Engineer: The target is the phage gp6-like head-tail connector protein from Enterococcus cecorum.

Target sequence: MNKGMNLPERLKFCLEATIFKKTDEETLDILRKLQTDNTIVSIGKIPVHDFATAALIYLNVISYDENCTENTDYLLEVYTGFKKDYENGTLNL

Starting minibinder: SEESSSEARALLLEAAILAYGPGPEEIRREIEELLERARDPEIIEAAREAKRLIEARLERRRRQ

All structures and binding effects here are computed, not measured.

The first round makes binder mutations I17L in helix 1 and R57M in helix 3. What happens?

Analyst: The pair ranks higher and becomes the running best. The start has no reliable placement, but now L17 rests against target L15 and F82, while M57 makes no lasting contact. Leucine may fit that hydrophobic patch better, though neither mutation is tested alone.

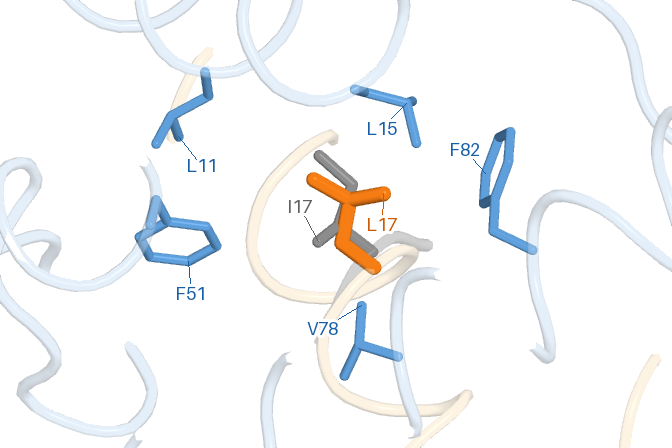
I17L, with the old side chain gray, the new one orange, and target residues including L15 and F82 blue. These views use one predicted model apiece and draw its polar contacts as dashes; the description keeps to bonds found in a majority of the models.

Engineer: What about Y20H in helix 1, P22K in the loop and I27V in helix 2?

Analyst: They are strongly disfavored by the calculation. Y20 lies across target V78, G81, F82 and L91 and hydrogen-bonds to D85; P22 meets target Y74 and E77, and I27 meets target I43. The variant has no dependable pose, perhaps because it gives up nonpolar surface.

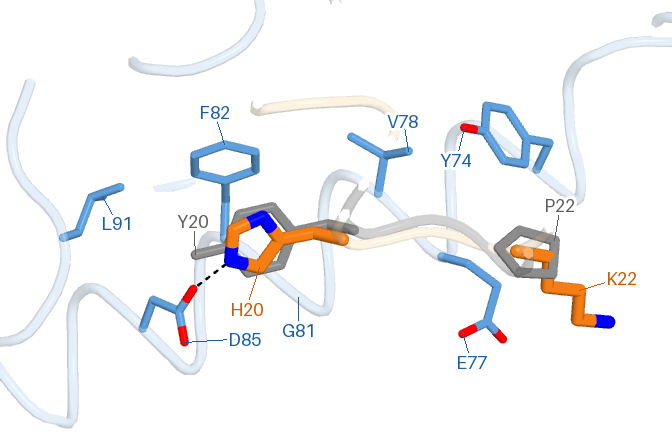
Y20H and P22K, with target Y74, E77, F82 and D85.

Engineer: And L18E in helix 1 with R60K in helix 3?

Analyst: That ranks lower, with an uncertain placement. L18 sits among target I43, F51 and Y74, where burying a charge is probably costly. Lysine could also disturb R60's salt bridge to target D85.

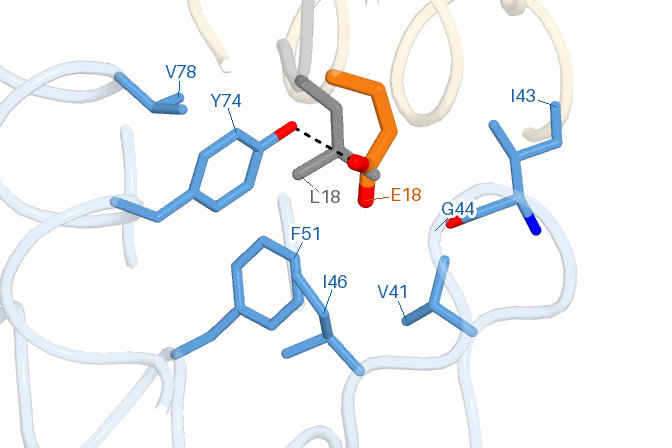
L18E, with target I43, F51 and Y74.

Engineer: How does E14Q in helix 1 fare with I27Y?

Analyst: It ranks about level and is not kept. E14 hydrogen-bonds to the backbone of target S42 and I43; neutral Q14 retains the I43 bond. Y27 extends beyond target I43 to G44 and Y74, so gains may offset losses.

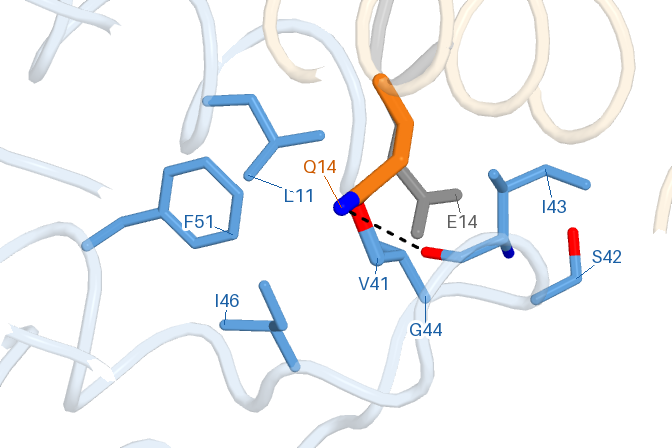
E14Q, with target V41, S42 and I43.

Engineer: What do L18T, Y20F and I27S do?

Analyst: They come out far behind in the prediction, without a convincing pose. Small polar residues replace hydrophobic ones beside target I43, and phenylalanine lacks the hydroxyl for bonding to target D85. Any of these could contribute.

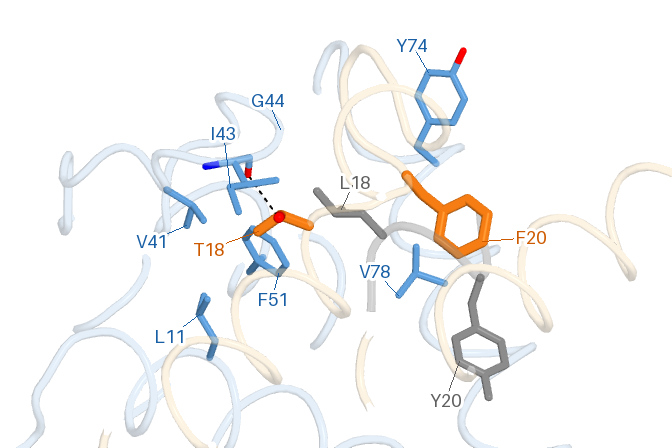
L18T and Y20F, with target I43, Y74 and V78.

Engineer: Suppose L17R is paired with E30L in helix 2?

Analyst: That is predicted to destabilize the complex greatly, and no clear pose emerges. Arginine brings charge to the position facing target L15 and F82, while leucine's side chain cannot replace E30's hydrogen bond to the target G44 backbone. Both are plausible penalties.

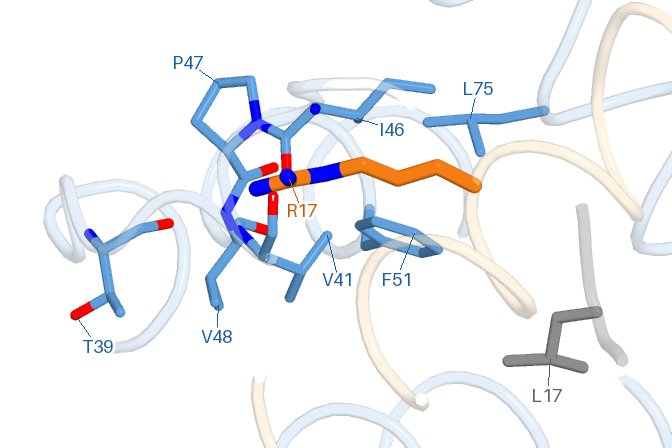
L17R laid onto the earlier design's pose, with target V41, I46 and F51.

Engineer: What about binder L11I in helix 1 and L53I in helix 3?

Analyst: This ranks far better and becomes the running best. Binder L11 only grazes target S42 and I43, whereas I11 settles against S42; position 53, previously unengaged, brushes target N92. Y20 and R60 gain hydrogen bonds to the backbone of target N92 and T90, respectively. Binder I31 replaces I27 and E30 against target I43, and L18 loses its backbone bond to target Y74. The benefit may come from the interface reseating as a whole.

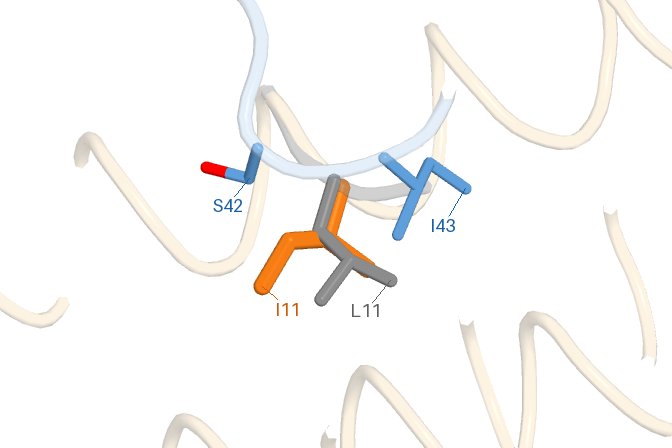
Binder L11I, with target S42 and I43.

Engineer: And G23S in the loop, I31L in helix 2 and A56R in helix 3?

Analyst: The calculation favors them, and all three join the running best. A56 scarcely reaches target N92, but the longer R56 lies against target L93 and hydrogen-bonds to its backbone. L31 still meets target I43, and S23 skims target Y74. Arginine's reach is a possible explanation, though it is not isolated.

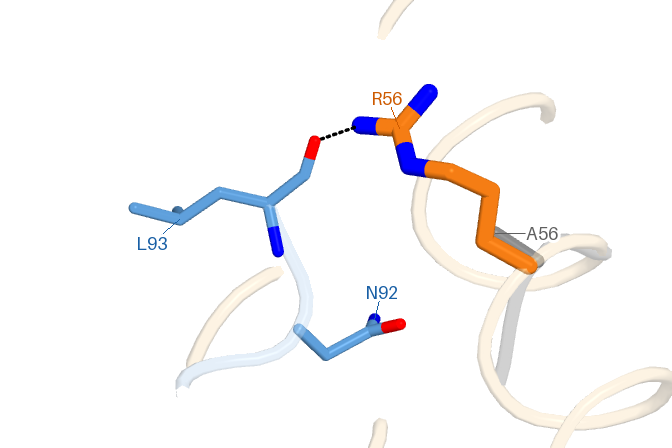
A56R, with target N92 and L93.

Engineer: How do E14Y and A15I, both in helix 1, compare?

Analyst: They rank far worse. Y14 trades glutamate's backbone bonds at target S42 and I43 for ones at K45 and I46, and I15 presses on target I43, which alanine only grazes. E30 loses its bond to target G44, and I53 its bond to target N92. The added bulk may shift the binder against this target loop.

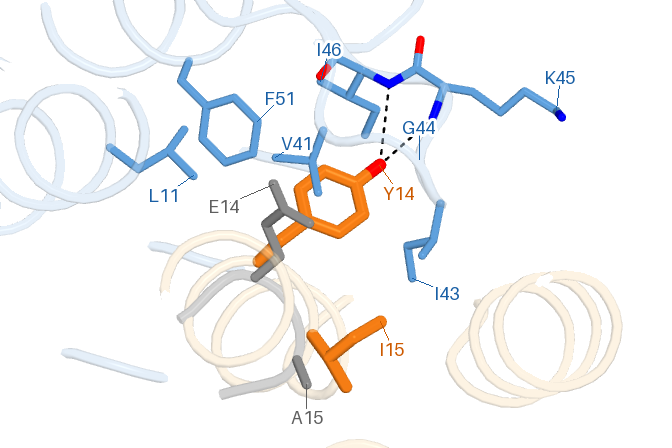
E14Y and A15I, with target I43, K45 and I46.

Engineer: What follows from E7K in helix 1 with E30F?

Analyst: The design falls far behind in the prediction and has no trustworthy pose. E7 only brushes target S42, but E30 bonds to the target G44 backbone and forms a salt bridge with target K45. Phenylalanine's ring can do neither, which may be the larger cost.

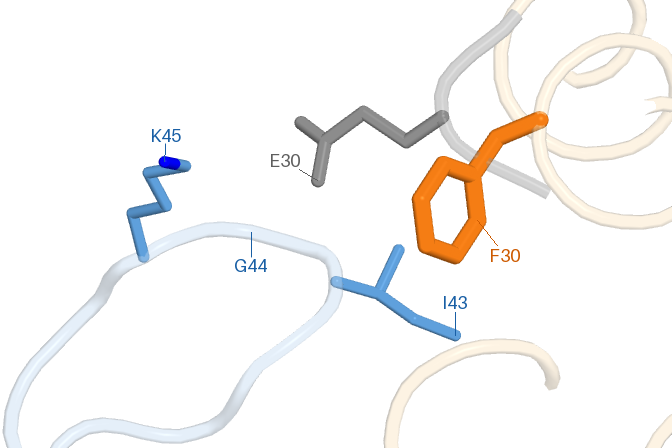
E30F, with target I43, G44 and K45.

Engineer: And E14Y again, now with P22K?

Analyst: It is heavily disfavored by the calculation, leaving the placement unresolved. It removes both the glutamate holding target S42 and I43 and the rigid proline beside target Y74 and E77, so their effects cannot be separated.

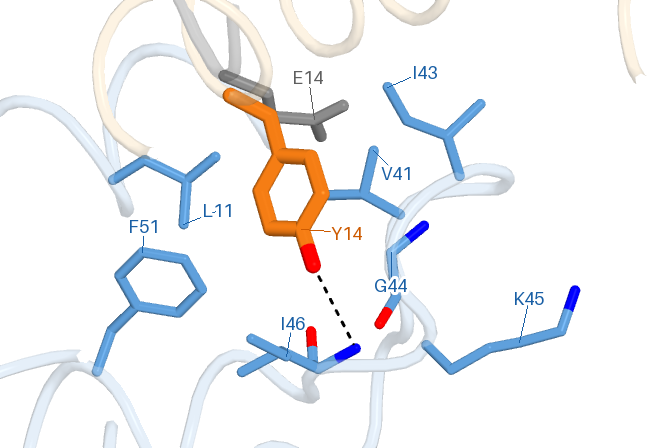
E14Y, with target V41, I43 and F51.

Engineer: What about L13V in helix 1, with L31T and R56K?

Analyst: The ranking is essentially unchanged, so the running best stands. V13 keeps target L11 and K12 but loses P8, T31 loosens against target I43, and K56 exchanges the bond to target L93 for contact with N92. L18 and I27 pick up target F51 and Y74, respectively, possibly compensating.

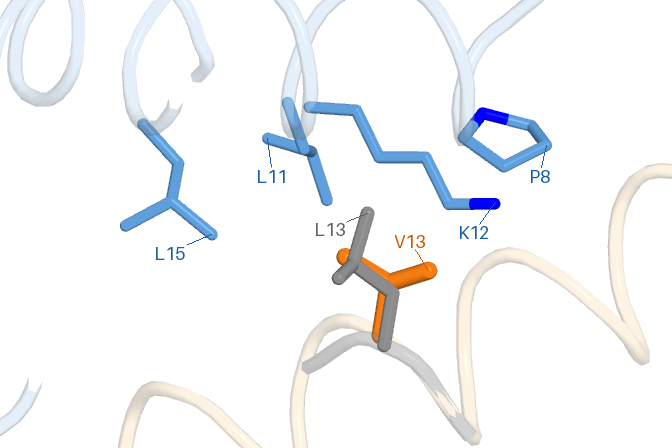
L13V, with target P8, L11 and K12.

Engineer: How does a round with E30K and I53M go?

Analyst: It ranks much lower. K30 touches target I43 but lacks glutamate's links to G44 and K45, whose positive charge may repel it. M53 meets target L93, while the backbone bond from position 53 to target N92 disappears, as does R56's bond to L93.

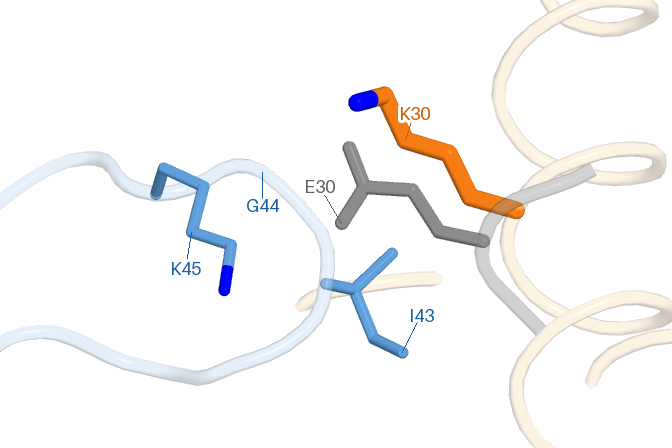
E30K, with target I43, G44 and K45.

Engineer: And S6W in helix 1, with Y20N and P22H?

Analyst: A large destabilization is predicted, with no credible pose. S6 lightly touches target N6, L7 and P8, where tryptophan might crowd. Asparagine is probably too short to cover Y20's patch around target F82, and histidine gives up proline's constraint on the loop.

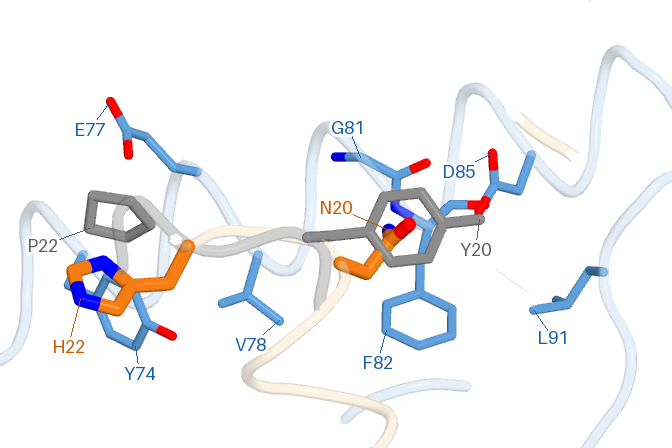
Y20N and P22H, with target Y74, E77, F82 and D85.

Engineer: What do L18Y and Y20R give?

Analyst: A far lower rank. Y18 adds target G44 and F51 to leucine's contacts, and R20 forms a salt bridge with target D85. But R20 lacks tyrosine's contacts with target V78 and N92, and helix 3 loses hydrogen bonds to target N92 and L93. The new contacts apparently cannot make up for that.

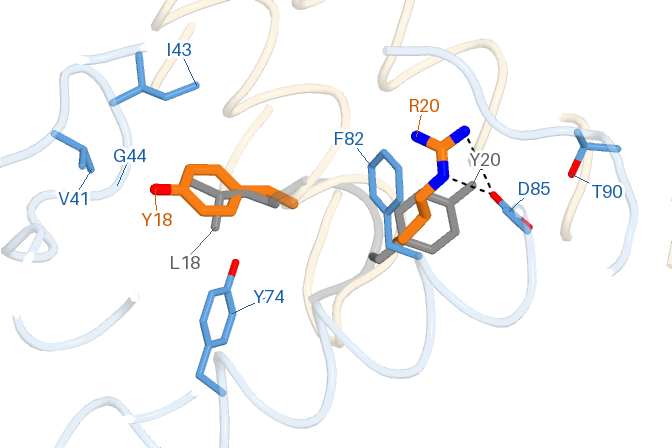
Y20R and L18Y, with target I43, Y74, F82 and D85.

Engineer: How about E14Q, L17F and P22G?

Analyst: The calculation strongly disfavors them and finds no reliable placement. E14Q is tolerated earlier alongside I27Y, so suspicion leans toward the others. Phenylalanine may overfill L17's space among target L15, V78 and F82, and glycine removes the ring facing target Y74 and E77.

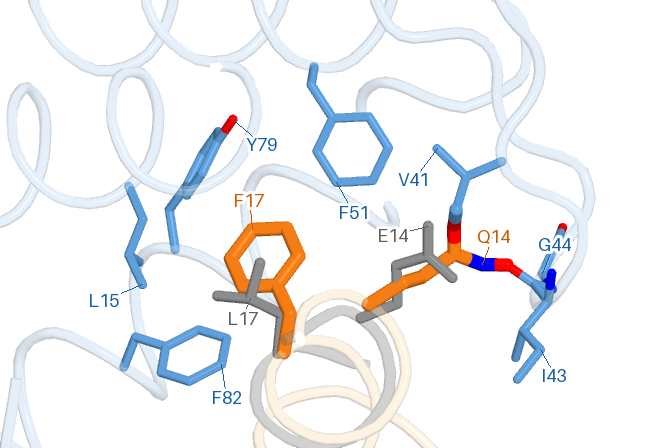
E14Q and L17F, with target L15, I43 and F82.

Engineer: Which design is best overall?

Analyst: The one carrying L11I, I17L, G23S, I31L, L53I, A56R and R57M. It ranks far above the start, with a confidently predicted interface.

Its sequence: SEESSSEARAILLEAALLAYGPSPEEIRRELEELLERARDPEIIEAAREAKRIIERMLERRRRQ

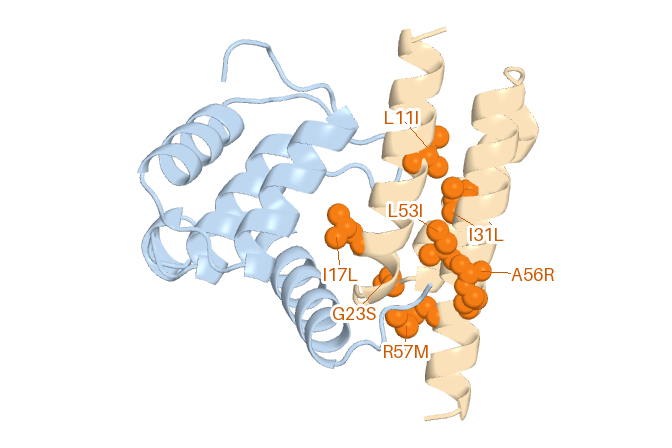
The final complex, with the target pale blue, the binder pale orange, and side chains that differ from the start as orange spheres.

Engineer: What does this target want from a binder?

Analyst: Mutations come in groups, so individual preferences are inferred. The predictions favor a hydrophobic face on helix 1: leucine at 17 against target L15, V78 and F82, and leucine at 18 against target I43 and Y74. Tyrosine at 20 covers target V78, G81 and F82 while hydrogen-bonding to D85 and N92, and proline at 22 meets target Y74 and E77.

Along the target's V41 to K45 loop, they favor aliphatic residues at binder 11 and 31, glutamate or possibly glutamine at 14 for backbone hydrogen bonds, and glutamate at 30 opposite target K45. On helix 3, I53 and M57 make backbone hydrogen bonds with target N92, R56 reaches target L93, and R60 pairs with target D85.

Binder positions 13, 31 and 56 allow some variation. The predictions disfavor combinations that put charge at 17 or 18, place an aromatic ring at 14, or replace Y20, P22 or E30, even when new contacts appear.